# Tuning a minibinder against a BsuPI domain protein

An arginine projected from a helix of the target, the intracellular proteinase inhibitor BsuPI domain-containing protein from Halobacteria, beside a broad hydrophobic patch. An 88-residue minibinder covered this site with a helix, strands and loops. All structures and binding effects here were model predictions, and experiments might show otherwise.

Target sequence: MSPADGPTGKREDRHGFDDTKSPITDALGKFVPQAIVKRSLSLSVRTDKETYAPGEPVELTVEIENRLPLPVAVHTPTHRLWGWTVDGELEASDEQIYLPESPSKLSFRAGERKVLTQTWNGLLKRVGDDDTPTRWVEPTCGVHEIGAYLALDGTRPEDTTEIRIAD

Starting binder: GENDFKIIVSPKKRTLEIYGENGGILEFENLPDEIIKEFLELYKSILEILKNDPEVKIYKNKLEFEEDGKKYILPSLEEVEEELKKLQ

Here is the predicted structure of the unmutated complex.
């Protein structure tokens, strides 16, 4: 019943070799410019509802798809792989976040779709200073933009959707 | 500057040379039909993605775009198909 092959060596390498017998696909995976790889990744964002009360939590679902029929990878300049925004503000906050350079890698199998979830608590974070505390503010009623992006240098896969906040 | 991604077909050598962003060259001789078909499907997928990108310029015989000061030029699928037929 064992999966049975580690110690028996690699006499069956031809099975793995058959899986990798496409020299053009292997070669192109090494030479596809990152400018093309980035464009082959699509990102979409959606929310659980269209309309919310002020301060009501919003559930975000982000999907990232590799549209190429081969494995690809991209690199981010920091450990942040992706981000979400409200009206263009990262994580619905005016906080200035500095992330040191710490390159990270995100890999996709051929045609892979990754699904990410995030909850926004429905409030805007407003940081204070030495004399004022952090505040949590209700957004105004009306239309707000929810966004998400893959944190690449240069061209980024990204998407936005709209929600309404109403009493 | 110079183009960083291009595909060159060499009918005399019966090879397909692929130049990538890192300057590598791959040469294939007497390509089996299966490999040519697989390459054409991959190339078609790349072109279909690029055709829907607003930053890509579409010409009769090529697609072009720029990123980070580099220019990328991809010949049309028809041109690549015709060149690959010469290898068979």
């Amino acid at each position: 019943m064992s999966p049975a092959d580690g110690p028996t060596g690699k006499r069956e390498d031809r099975h793995g070799f058959d899986d990798t017998k496409s020299p053009i696909t292997d070669a192109l995976g090494k030479f596809v410019p990152q400018a093309i790889v980035k464009r082959s990744l699509s990102l979409s964002v959606r929310t659980d509802k269209e309309t919310y009360a002020p301060g009501e939590p919003v559930e975000l679902t982000v999907e990232i798809e590799n549209r190429l029929p081969l494995p690809v990878a991209v690199h981010t300049p920091t450990h942040r792989l992706w981000g979400w925004t409200v009206d263009g503000e990262l994580e619905a906050s005016d906080e200035q976040i500095y992330l040191p350079e710490s390159p990270s890698k995100l890999s996709f199998r051929a045609g892979e779709r990754k699904v990410l979830t995030q909850t926004w608590n429905g409030l805007l974070k407003r940081v204070g200073d030495d004399d004022t505390p952090t505040r949590w503010v209700e957004p105004t009623c009306g239309v707000h933009e929810i966004g998400a992006y893959l944190a690449l240098d240069g061209t980024r896969p990204e998407d936005t959707t709209e929600i309404r906040i109403a009493d | 500057g110079e183009n960083d991604f291009k595909i060159i077909v060499s009918p005399k050598k019966r090879t397909l040379e692929i130049y990538g962003e890192n300057g590598g060259i791959l040469e294939f001789e007497n390509l089996p039909d299966e490999i040519i078909k697989e390459f054409l499907e991959l190339y078609k997928s790349i072109l279909e993605i690029l055709k829907n990108d607003p930053e890509v310029k579409i010409y009769k015989n090529k697609l072009e775009f720029e990123e980070d000061g580099k220019k990328y030029i991809l010949p049309s699928l028809e041109e690549v198909e015709e060149e690959l037929k010469k290898l068979q």

Each design was built on the baseline, the best binder so far, and its mutations were carried forward only where stated. Residues belong to the binder unless assigned to the target.

## The hydrophobic center

With I18A and I46A, the binder was predicted to be far looser than the starting baseline. I18, on strand 2, had rested against target L28, and I46, on the helix, against target I36. No reliable complex emerged, perhaps because the small alanines left hollows.

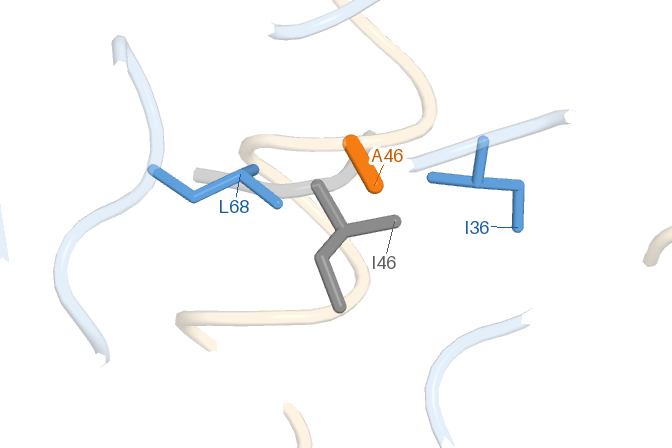
I46A beside target I36 and L68, with the old side chain gray, the new one orange and target residues blue. Here and below, any dashes link polar atoms that lie close in one sampled model; the text counts only contacts that most of the models share.

What L26M and F39L did to predicted binding was essentially nothing. On strand 3, M26 kept target F31 and traded target A27 for L28. On the helix, L39 retained target L28 but lost target I24. These hydrophobic replacements seemed tolerable together, and the baseline stood.

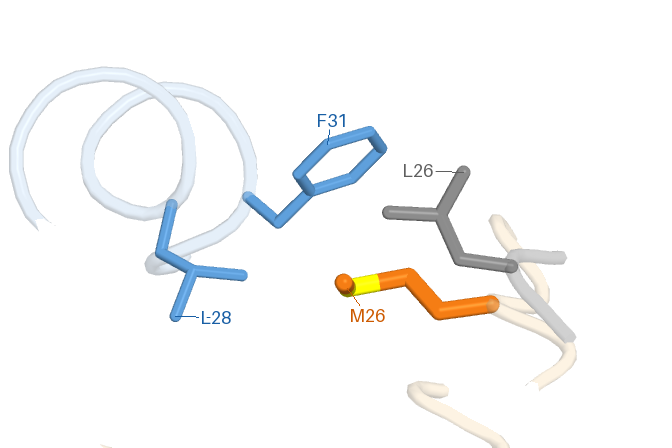
L26M near target L28 and F31, with the old binder overlaid on the new pose.

The L16F and L74D mutant was expected to bind much less avidly. L16 had only grazed target I24, while L74, on strand 6, lay against target I36. The binding pose became uncertain, possibly because aspartate is costly to strip of water beside a nonpolar side chain.

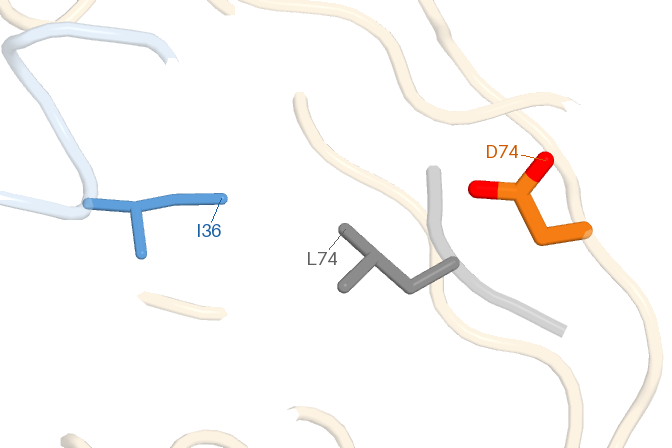
L74D near target I36, superimposed on the earlier pose.

## The binder helix and surrounding rim

Combining E38K, S45G and I46T gave a far looser binder in the prediction. These helix positions had supplied a hydrogen bond to target S22 and packing against target P69 and I36, respectively. The mutant could not be placed reliably; charge reversal, a helix-weakening glycine and a more polar threonine were all plausible causes.

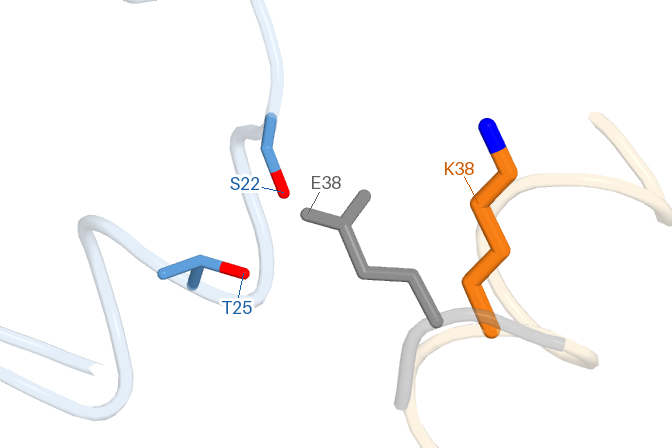
E38K near target S22 and T25, superimposed on the earlier pose.

The effect of I35V, D53L and F65Y was to reduce predicted binding sharply. I35 had touched target P23 and I24, D53 had formed a salt bridge with the target's arginine, R39, and F65 had covered target A35, I36 and R39. Leucine could not preserve that bridge, although without a dependable pose the cause stayed unresolved.

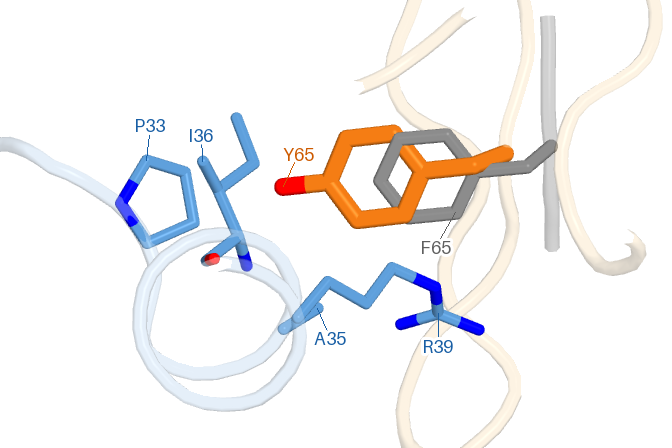
F65Y among target P33, A35, I36 and R39, superimposed on the earlier pose.

The E21D, I49M and L50F mutant was expected to bind less avidly. E21 had hydrogen-bonded from a loop to the backbone of target Q34, I49 had nestled among target S40, R67 and L68, and L50 had brushed target R39. The new geometry was uncertain, but a shorter acid or reshaped helix surface may have fitted poorly.

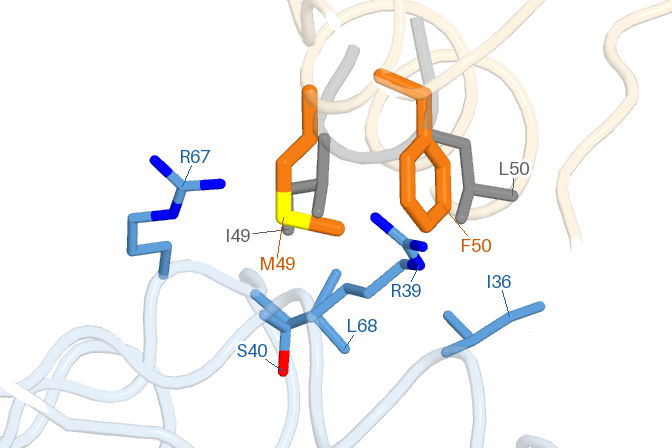
I49M and L50F beside target I36, R39, S40, R67 and L68.

With F28I and Y72F, the modelled binder was looser than the baseline. On strand 3, I28 lost the phenylalanine's contact with target I24, whereas F72 still met target P33 and A35. Elsewhere, E21 let go of target P33 and Q34, and F5 of target I36, suggesting a disturbance beyond the mutated sites.

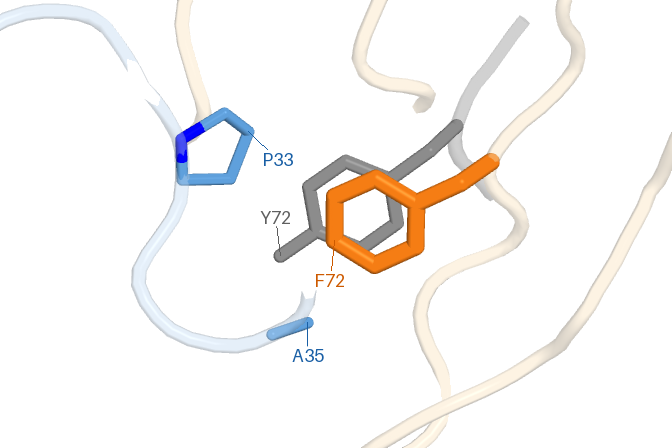
Y72F against target P33 and A35.

## Around the target's arginine

What F39E, D53E and E67F did to computed binding was reduce it greatly. F39 had covered target I24 and L28, D53 had paired with target R39, and E67, on strand 5, with target K38 and R39. No trustworthy pose remained. Putting charge on the hydrophobic patch while removing it opposite the basic residues probably mismatched both surfaces.

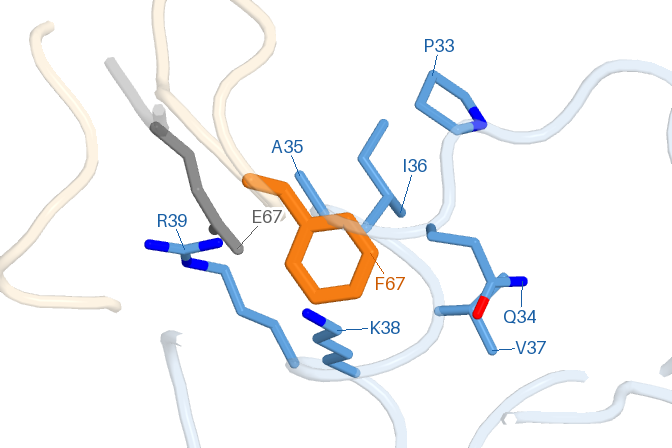
E67F along target P33 through R39, superimposed on the earlier pose.

The E38H and E67W mutant was predicted to bind less avidly. It replaced the glutamates that had engaged target S22, K38 and R39. Its placement was unclear, but the rings may have been poor substitutes for those carboxylates.

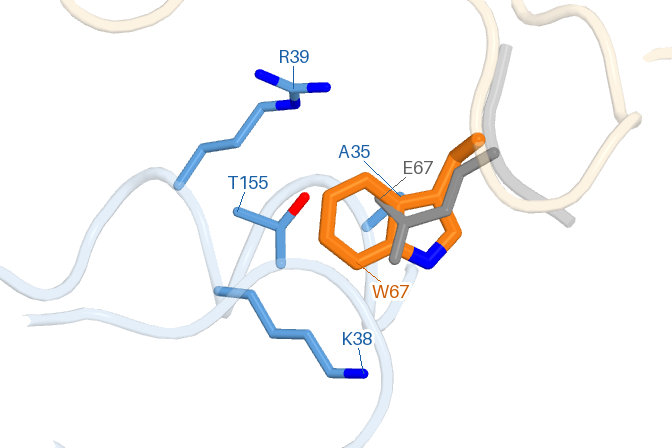
E67W near target A35, K38, R39 and T155.

With I35M and E67D, the binder was predicted to be tighter, and it became the baseline. M35 touched target P23 but no longer target I24. D67 preserved the salt bridges to target K38 and R39 and now also packed against the arginine, which gained a hydrogen bond to the backbone of binder E66. The shorter acid may have drawn the arginine closer, though neither mutation was tested alone.

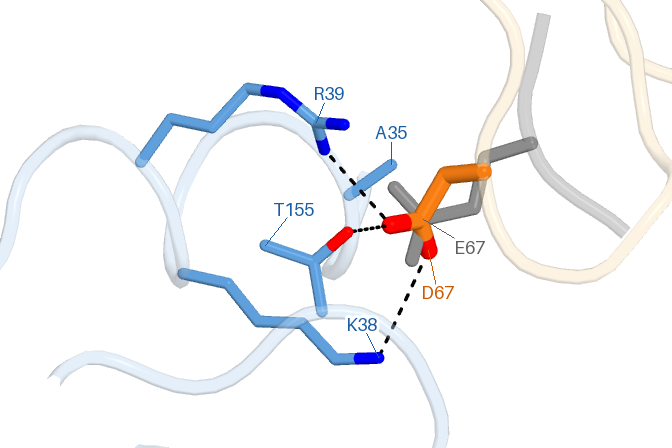
E67D near target A35, K38, R39 and T155.

The effect of E55F and F65Y was to reduce predicted binding. The loop salt bridge from E55 to target R39 gave way to a glancing touch, and Y65 kept target A35 and I36 but lost the arginine. D67 also released it, gaining a hydrogen bond to the backbone of target T155. Dismantling this network likely explained the decline.

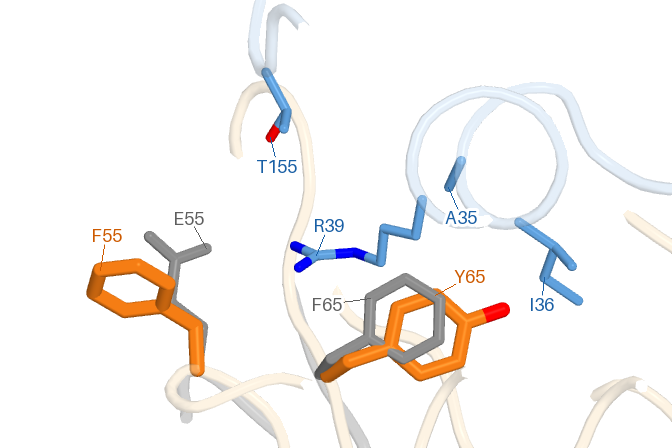
F65Y and E55F beside target A35, I36, R39 and T155.

The binder carrying I36M, E64I and F65L was expected to bind more avidly, so all these mutations were kept. Binder positions 36 and 64 made no lasting target contact before or after. L65 held target A35 and R39 but gave up target I36, as did I46. D53 gained packing against target R39 and E55 a hydrogen bond to target T155, while E66 lost its backbone bond. These mixed changes did not clearly explain the gain.

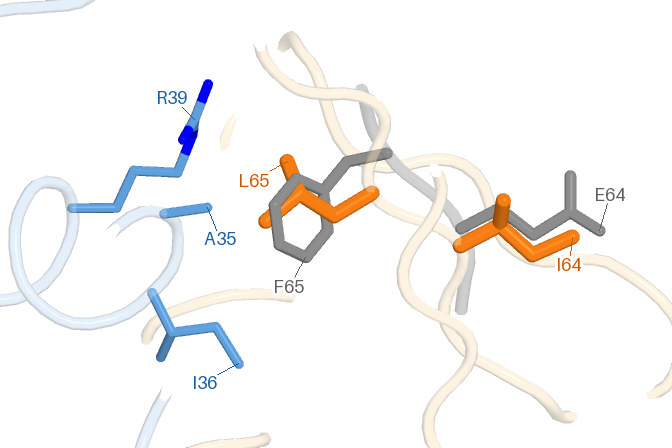
F65L and E64I with target A35, I36 and R39.

## The target's proline-flanked surface

With G20S, E38R and L50E, the modelled binder was far looser. In the baseline, G20 had skimmed target F31, E38 had hydrogen-bonded to target S22 and T25, and L50 had leaned on target I36 and R39. No convincing pose was found. Arginine could not accept hydrogen bonds as glutamate had, and E50 may have buried a charge.

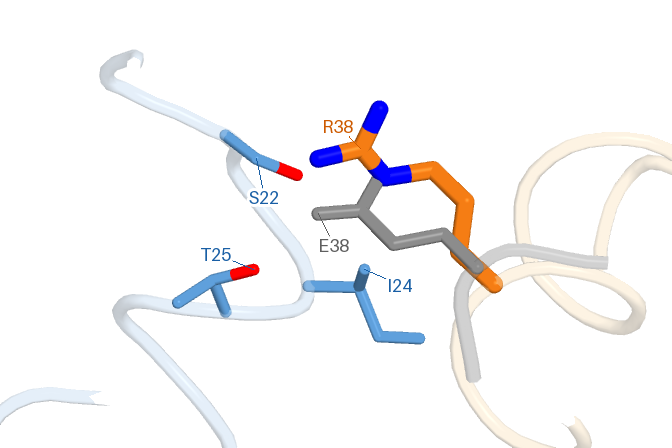
E38R near target S22, I24 and T25, superimposed on the earlier pose.

What E38R, F39L and D53P did to predicted binding was weaken it severely, leaving the pose undetermined. F39L had been tolerated alongside L26M, so suspicion fell more on removing the acids that had engaged target S22, T25 and R39.

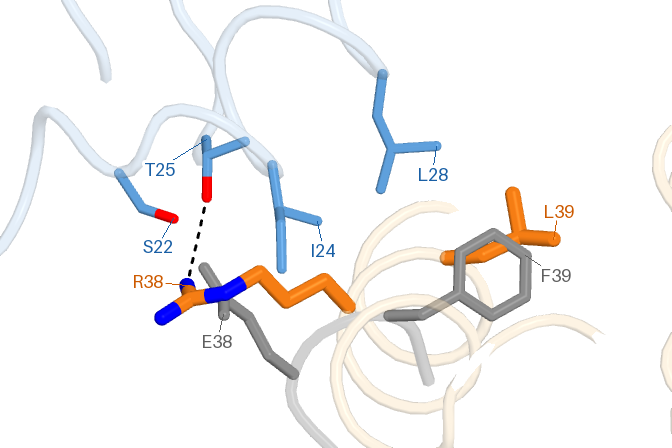
E38R and F39L beside target S22, I24, T25 and L28.

The F5P and F39I mutant was expected to bind less avidly. P5 maintained the loop's contact with target P33, but I39 lost target I24 and scarcely reached target L28. E21 and L26 also shed contacts, although I18 and I46 gained some. Isoleucine, branching nearer the backbone, perhaps reached target L28 less easily than leucine or phenylalanine.

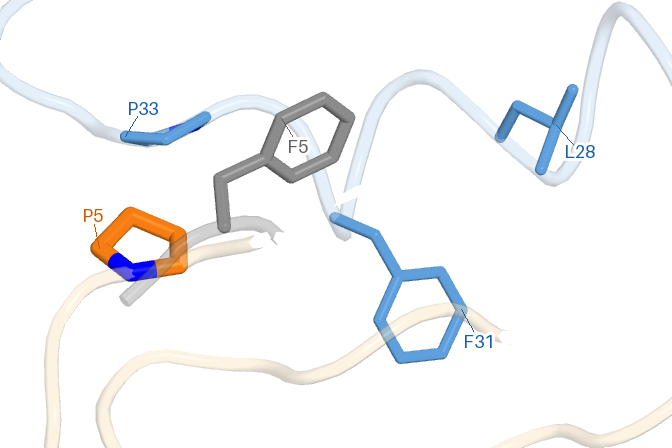
F5P with target L28, F31 and P33.

With L16I and L42K, the binder was predicted to be tighter, and both mutations were retained. Position 16 made no persistent target contact either way. On the helix, K42 gave up target L28, kept target T25, P69 and L70, and added a hydrogen bond to the backbone of target P69. Lysine plausibly suited this edge, packing with its stem and bonding with its tip. Elsewhere, F5, I18 and L31 gained hydrophobic contacts while E21, L50 and L74 lost interactions, so the credit belonged to the pair.

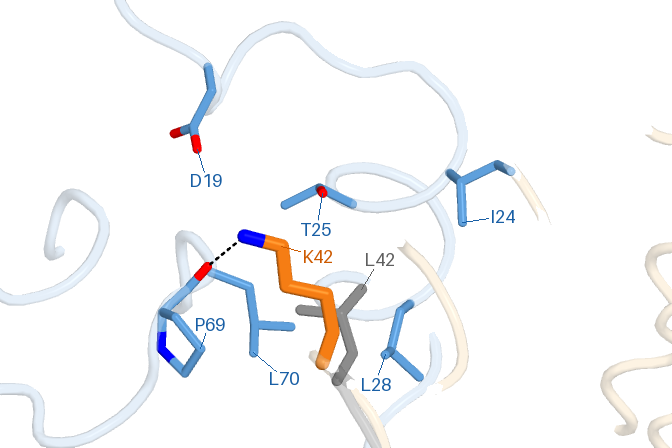
L42K among target T25, L28, P69 and L70.

## The whole interface

The best design carried L16I, I35M, I36M, L42K, E64I, F65L and E67D, and was predicted to bind far better than the start, with a confidently modelled interface.

Final binder: GENDFKIIVSPKKRTIEIYGENGGILEFENLPDEMMKEFLEKYKSILEILKNDPEVKIYKNKLILEDDGKKYILPSLEEVEEELKKLQ

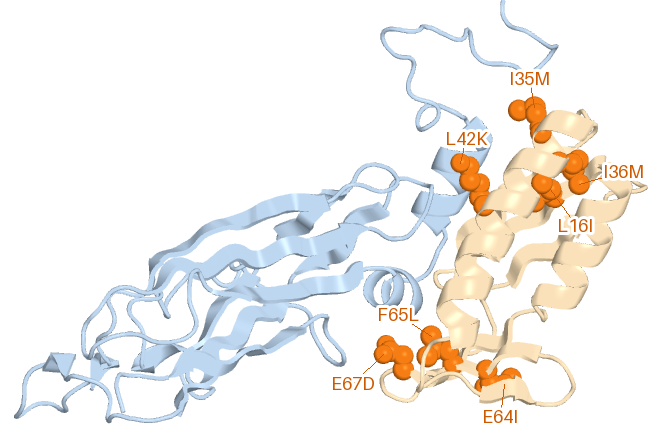
The final complex, with the target pale blue, the binder pale orange and side chains differing from the start as orange spheres.

The predictions favored a well-filled hydrophobic center: F28, L31, M35 and F39 around target I24; F5, I18 and L26 on target F31; I46, I49 and L50 across target L28, L68 and I36; and an aromatic ring at position 72 over target P33 and A35.

At the rim, they favored acids at 53, 55 and 67 around target R39, with aspartate at 67 and leucine at 65 in the best combination. They also favored E38 facing target S22 and T25, and K42 reaching the backbone of target P69.

Because mutations always came in groups, individual preferences remained inferences. Still, the predictions argued against hollowing out the center, placing acids at 39, 50 or 74, introducing tyrosine at 65, or replacing the rim's acids with hydrophobic or positive side chains.